Our starting design is a nanobody that sits against bacterial peptide deformylase mainly through its CDR3 loop, with CDR2 holding one edge. Every structure and effect here is computational: the verdicts come from predicted complexes, with no assay behind them.

The target: MAILPIRIWGDPVLTRRATAVDRITAEERKLISDMMDTMKAADGAGLAAPQVGVSKRIFVFRRGEELLALINPKITKREGGRKVGNEGCLSIPGVQGKVARHVRVVITGRNEKGKVVEYECEDGDEQGRAATCVQHELDHLDGVLYLDKLVPDTLVWVIEALDEDGEETVVLEETTAEEVKEAYKQRRLPPNVHIPDTLRERIERPESQAARKPIKPKAVKVKA

The starting nanobody: QVQLQESGGGLVQPGGSLRLSCSASGSDFSLYTMGWYRQALGKQRELVANISSDGSTKYIDSVKGRFTISRDNAKNMVYLQMNSLKPEDTAVYFCNARRISTGFYVRLLNYWGQGTQVTVSS

Predicted starting complex, target first:
Amino acid sequence: MAILPIRIWGDPVLTRRATAVDRITAEERKLISDMMDTMKAADGAGLAAPQVGVSKRIFVFRRGEELLALINPKITKREGGRKVGNEGCLSIPGVQGKVARHVRVVITGRNEKGKVVEYECEDGDEQGRAATCVQHELDHLDGVLYLDKLVPDTLVWVIEALDEDGEETVVLEETTAEEVKEAYKQRRLPPNVHIPDTLRERIERPESQAARKPIKPKAVKVKA
Amino acid sequence: QVQLQESGGGLVQPGGSLRLSCSASGSDFSLYTMGWYRQALGKQRELVANISSDGSTKYIDSVKGRFTISRDNAKNMVYLQMNSLKPEDTAVYFCNARRISTGFYVRLLNYWGQGTQVTVSS
Repeated sequence: MAILPIRIWGDPVLTRRATAVDRITAEERKLISDMMDTMKAADGAGLAAPQVGVSKRIFVFRRGEELLALINPKITKREGGRKVGNEGCLSIPGVQGKVARHVRVVITGRNEKGKVVEYECEDGDEQGRAATCVQHELDHLDGVLYLDKLVPDTLVWVIEALDEDGEETVVLEETTAEEVKEAYKQRRLPPNVHIPDTLRERIERPESQAARKPIKPKAVKVKA
Repeated sequence: QVQLQESGGGLVQPGGSLRLSCSASGSDFSLYTMGWYRQALGKQRELVANISSDGSTKYIDSVKGRFTISRDNAKNMVYLQMNSLKPEDTAVYFCNARRISTGFYVRLLNYWGQGTQVTVSS
């Protein structure tokens, strides 16, 4: 079991087209296993190999309770029209925004055992955001980030706060891709931005940054 | 998704005791903060007690020393032992499961049970 370093927005590997896998060997199987462990440690729903510094056409994802891997993936069917929904990215922690995606897709590839597989993925109560997730992860293999497909004016910082009962909650603060890019360049994110523990040290460089504190929610409510 | 089912409510005399139980379906129970809230007739729902994923507990002042929250992660259960009950404890009691999930996008996951009536009548 290894937790791999997740690459953060600005790393050239995230904008490169990943290379197809010719042979599936023990190396790829170990990579997939480590990627699944890395995704779980970050409480994530998907992770593409470029996000761990490996420019290969491999990603892992959750479909409901299933943890699945795809090598050389291809979407063969898109259904149900497109809907605007929230997306985030482990390589761009602390923000989320809205992107239009097909709500149901069929995706094929090989699994870690080398077998051809076909998965039906549908956004909904049973599978969560599985259809959106596989479209998002496939984009990573083409060097495309969700910020490249962002619905205008929908990007927000996700801020941890306390509600009226003193319980943990999140609030959303409007921002722009330019502001986020600058914050990442300076390694100075807003206070109390939600960052998975496994990513915190990689994004918050200065030790002099103020301690994170929960704050009372602003008027804008988080919808479940 | 998580579904919650409360049990153990009922009618009791002042000074009596009740034990509420809440069963949870779904995975990742150990990651949630589990809580009990109550809502008396004509009033807003209020926190009574919660227990974090690490076992830390919190109680409102009016129930401290009388109520005890606990959890059993192996059985996906949370409990509220209510002792020395008073008429002002009369309410519908709701089980709650709550956490901030990174997931595909960051969400507050916040699930409620249907509630169980507790009536303390002299």

Numbering runs sequentially along each chain, without an antibody scheme. In CDR3, F104 nestles among target residues A45, E87, R129, T132, C133 and H136, while I100, Y105 and V106 cover nearby surface. The binder's N50, K58 and R98 meet an acidic target stretch from D163 to E168, and its R99 pairs with target D43. Every mutation is in the binder, and each design is compared with the running best, initially this one.

We begin with R98Y+F104E, which is predicted to impair binding severely. R98 had a salt bridge to target D163 and a hydrogen bond to the E168 backbone; tyrosine merely rests against E168. Glutamate at 104 keeps only target R129 from the phenylalanine's pocket. The nanobody shifts, with CDR2 reaching target D197. Either mutation could be responsible.

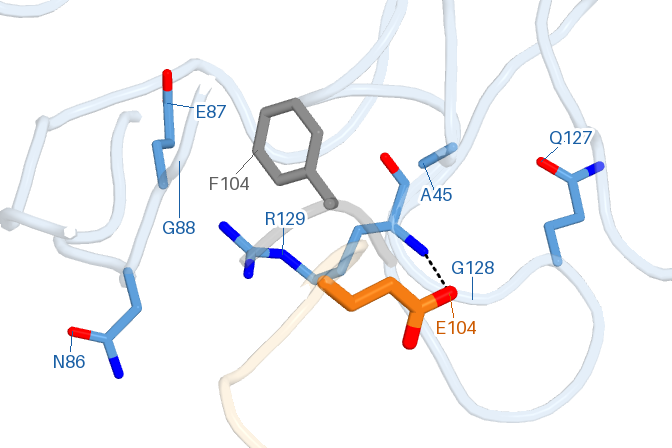
F104E near target A45, E87 and R129, with the old side chain gray, the new one orange and target residues blue. Only one of the repeated predictions is pictured each time, with dashes for its possible hydrogen bonds; only those that persist from model to model count as bonds in the text.

With S27T+R98I, we get a large predicted impairment. S27, in CDR1, had no lasting contact, whereas R98 offered positive charge to the acidic stretch, which isoleucine cannot do. That makes R98I the likelier cause, but this design cannot be placed reliably, so its contacts are unknown.

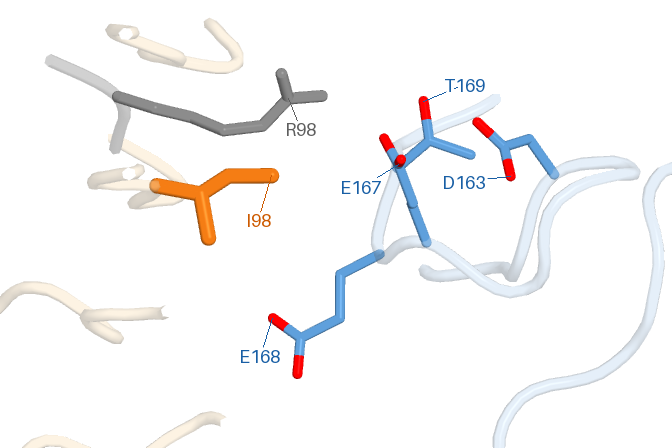
R98I beside target D163, E167 and E168.

I100R+G103S is also expected to impair binding greatly. I100 lay against target E160, T169, V170 and H194, and G103 made a backbone hydrogen bond with target D43. Arginine may fit that surface poorly, or serine may restrict a turn that glycine allows. Without a trustworthy pose, we cannot tell.

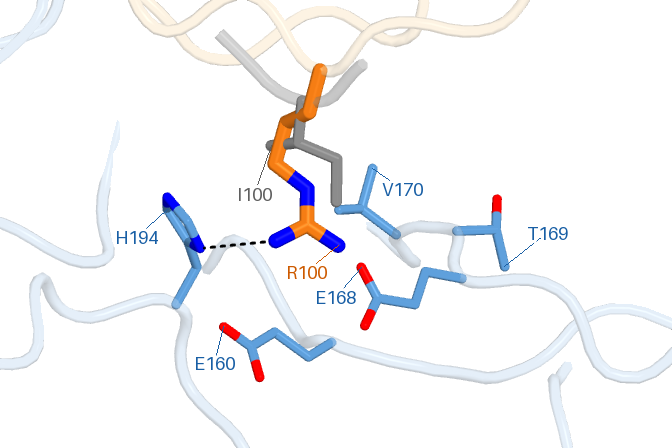
I100R among target E160, T169, V170 and H194.

Next comes I100F+V106I, predicted to impair binding. Phenylalanine trades target E160 for E168, while I106 keeps valine's partners, target Q96, V158 and H194. Elsewhere, binder F104 loses touch with target R129, and T102 gives up a hydrogen bond to target H194 while gaining one to D43. Both new side chains are larger and both meet H194, so crowding is plausible.

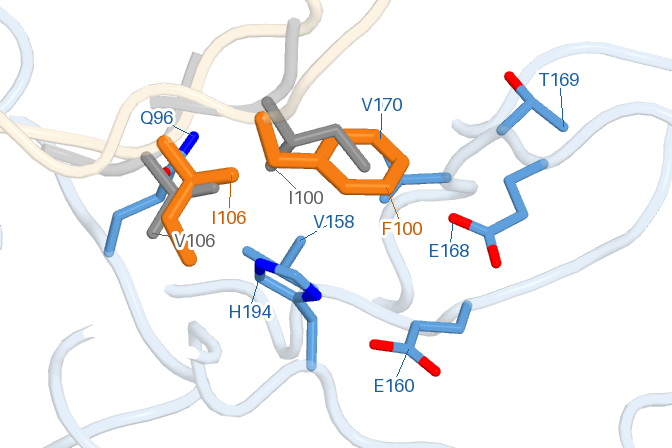
I100F+V106I with target Q96, V158, V170 and H194.

F104V, on its own, impairs predicted binding. Valine preserves the backbone hydrogen bond to target G88 and still touches A45 and R129, but it no longer reaches E87, T132, C133 or H136. Being hydrophobic is apparently not enough here: the pocket seems to reward the reach and broad face of the ring.

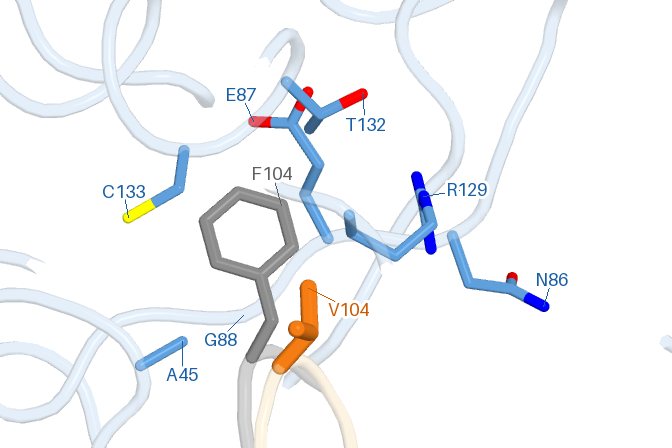
F104V amid target A45, E87, G88, R129, T132 and C133.

For R98N, the prediction is that binding is badly impaired. The links to target D163, E167 and E168 all disappear, and asparagine finds no steady partner. This single mutation shows that the position matters in its own right, probably because arginine has both the length to reach the acidic stretch and the charge to complement it.

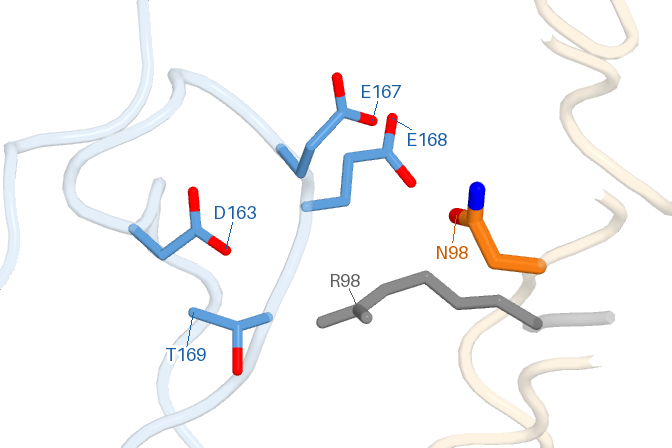
R98N alongside target D163, E167 and E168.

Now take T33K+V106T, which is predicted to improve binding. T33, in CDR1, had no stable contact, but lysine forms a salt bridge with target E167. Threonine, close to valine in shape, retains the backbone hydrogen bond to target Q96 and the packing against V158 and H194. The added charge pair is an attractive explanation, though the mutations are not tested separately. Both go forward in the new running best.

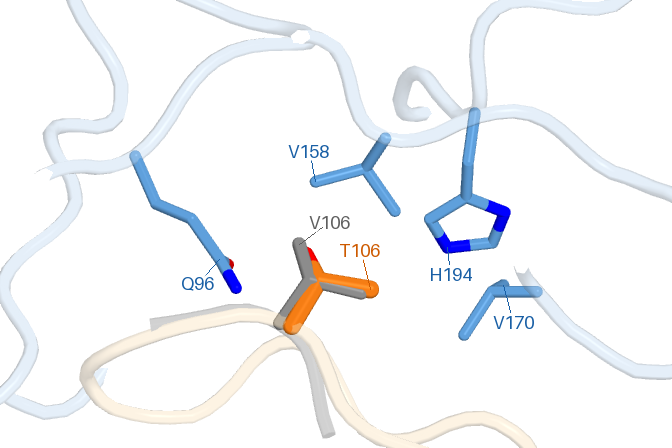
V106T next to target Q96, V158 and H194.

On that background, N50R+R98I sharply impairs computed binding. N50 had a hydrogen bond to target E167, which arginine only grazes. Isoleucine at 98 loses target D163 and E168, and the binder's framework residue L47 comes away from target D165. An arginine at 50 apparently cannot make up for losing the one at 98.

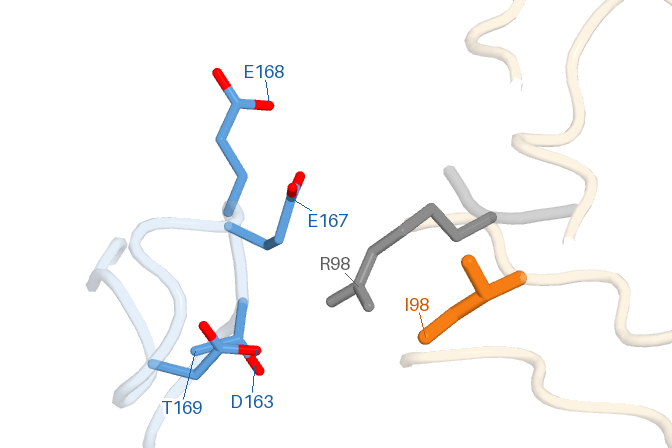
R98I with target D163, E167, E168 and T169.

N50S is predicted to improve binding, and it joins the running best. The smaller serine only brushes target E167, where asparagine made a hydrogen bond. Meanwhile, binder L47 gains contact with E167, and binder K58 picks up a hydrogen bond to the target's G166 backbone. Perhaps a small residue here lets its neighbors settle against the acidic stretch.

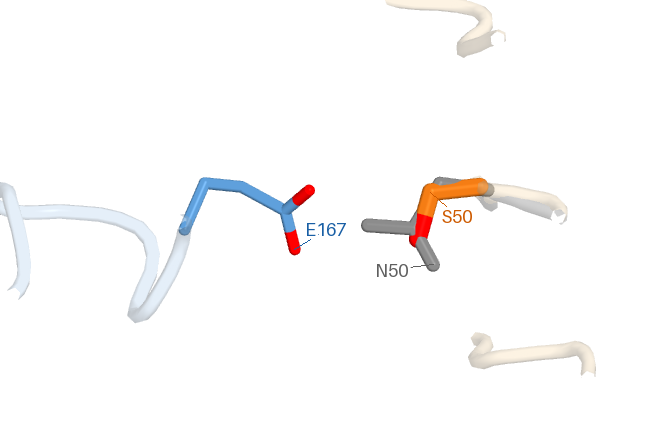
N50S beside target E167.

K58R+S101Y brings a predicted improvement in binding. Arginine keeps lysine's salt bridge to target E167 and hydrogen bond to G166, while also lying against G166 and bonding to the D165 backbone. Tyrosine leans on target D43, which serine scarcely reached, although binder T102 loses its own packing there. Either larger side chain could help, and both enter the running best.

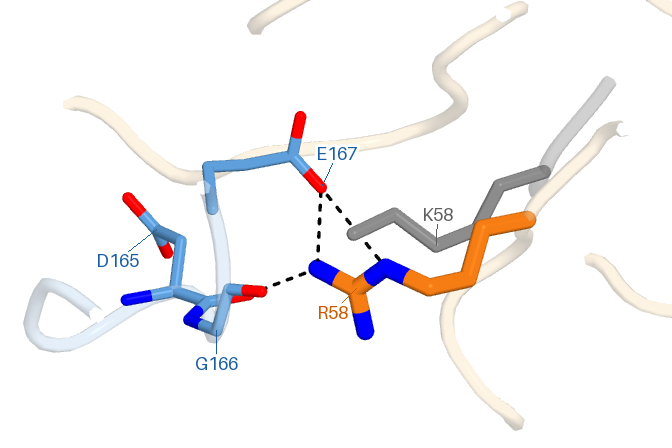
K58R near target D165, G166 and E167.

With R99V+F104V, binding is expected to be heavily impaired. R99 loses its salt bridge to target D43, and its replacement meets L172 instead. V104 leaves the pocket altogether, just skimming target E174, as the nanobody shifts and sheds contacts along the acidic stretch. Valine stayed in the pocket when we tried F104V alone, on an earlier background, so weakening two anchors together may be what dislodges the loop.

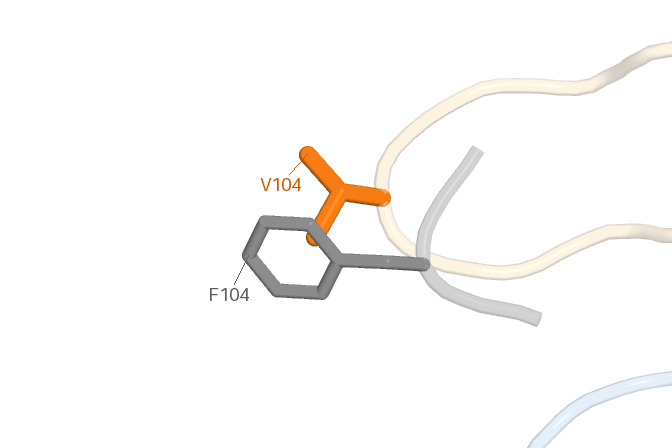
F104V with the old binder laid onto the new pose, and no target residue close enough to draw.

Y105D+L108V is predicted to impair binding drastically. Y105 lay across target N86, E87 and Q96, while L108 had only glancing contact with target E168, T169 and V170. Aspartate removes the ring and could put a negative charge beside E87. That is only an inference, since no dependable pose emerges.

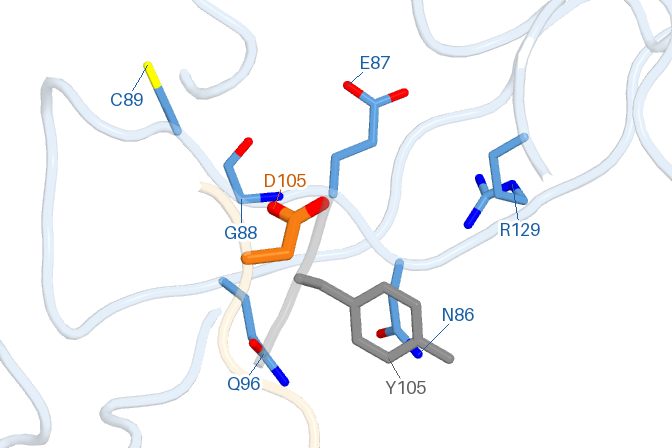
Y105D, laid onto the earlier design's pose, near target N86, E87 and Q96.

For Y105F+L108S, the predicted impairment is again large. Phenylalanine keeps tyrosine's partners, and serine even gains a hydrogen bond to target T169. But contacts rearrange along the acidic stretch: binder K33 loses a salt bridge to target E168 and binder L47 loses target D165, which the binder's Y37 and R45 now engage. The local contacts do not explain so large an effect, and we cannot separate the two mutations.

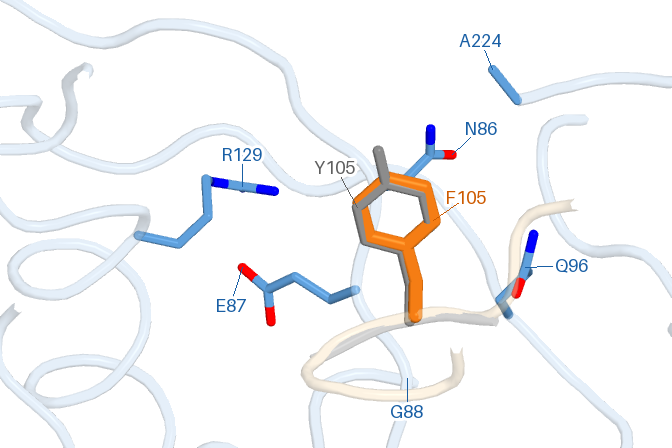
Y105F with target N86, E87 and Q96.

R58K leaves predicted binding essentially unchanged, so the running best keeps arginine. Lysine makes the same salt bridge to target E167 and hydrogen bonds to the D165 and G166 backbones, giving up only the packing against G166. Because this design retains Y101, it suggests that S101Y supplied most of the earlier pair's gain.

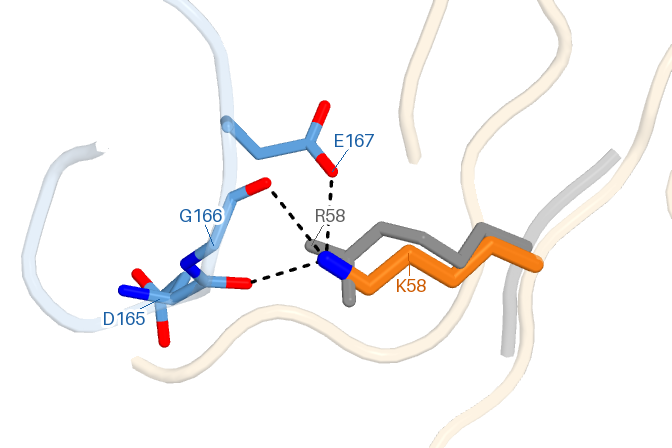
R58K beside target D165, G166 and E167.

The best design overall carries T33K+N50S+K58R+S101Y+V106T. It is predicted to bind far better than the start, with a confidently modelled interface.

Its sequence: QVQLQESGGGLVQPGGSLRLSCSASGSDFSLYKMGWYRQALGKQRELVASISSDGSTRYIDSVKGRFTISRDNAKNMVYLQMNSLKPEDTAVYFCNARRIYTGFYTRLLNYWGQGTQVTVSS

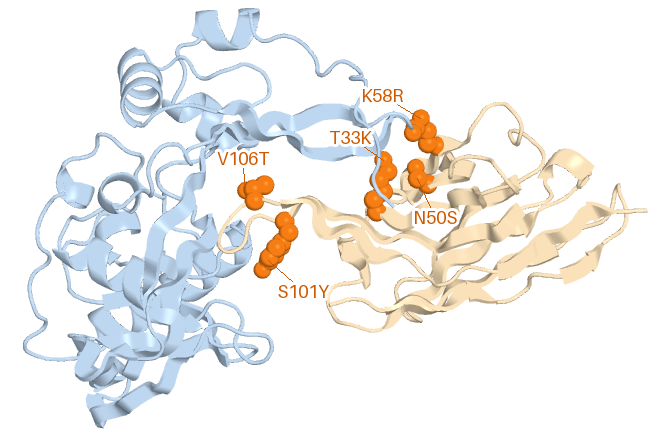
The whole final complex, with the target pale blue, the binder pale orange and side chains that differ from the start as orange spheres.

So what does this target want? Along its acidic stretch, the predictions favor long, positive side chains: R98 reaching target D163, K33 pairing with target E167 and E168, and either arginine or lysine at 58. Among them, they prefer a small serine at 50, which hydrogen bonds to target E167 in the final model, with binder L47 packed alongside.

In CDR3, they favor an aromatic F104 filling its pocket, and R99 and Y101 meeting target D43. The preferred loop also keeps I100 and a compact residue at 106 against target H194, Y105 over target N86, E87 and Q96, and backbone hydrogen bonds from binder positions 103, 104 and 106.

The clearest things to avoid, by these predictions, are replacing R98 and shrinking F104. Enlarging positions 100, 103 or 106, or replacing R99, Y105 or L108, also looks risky, though that evidence comes only from paired mutations.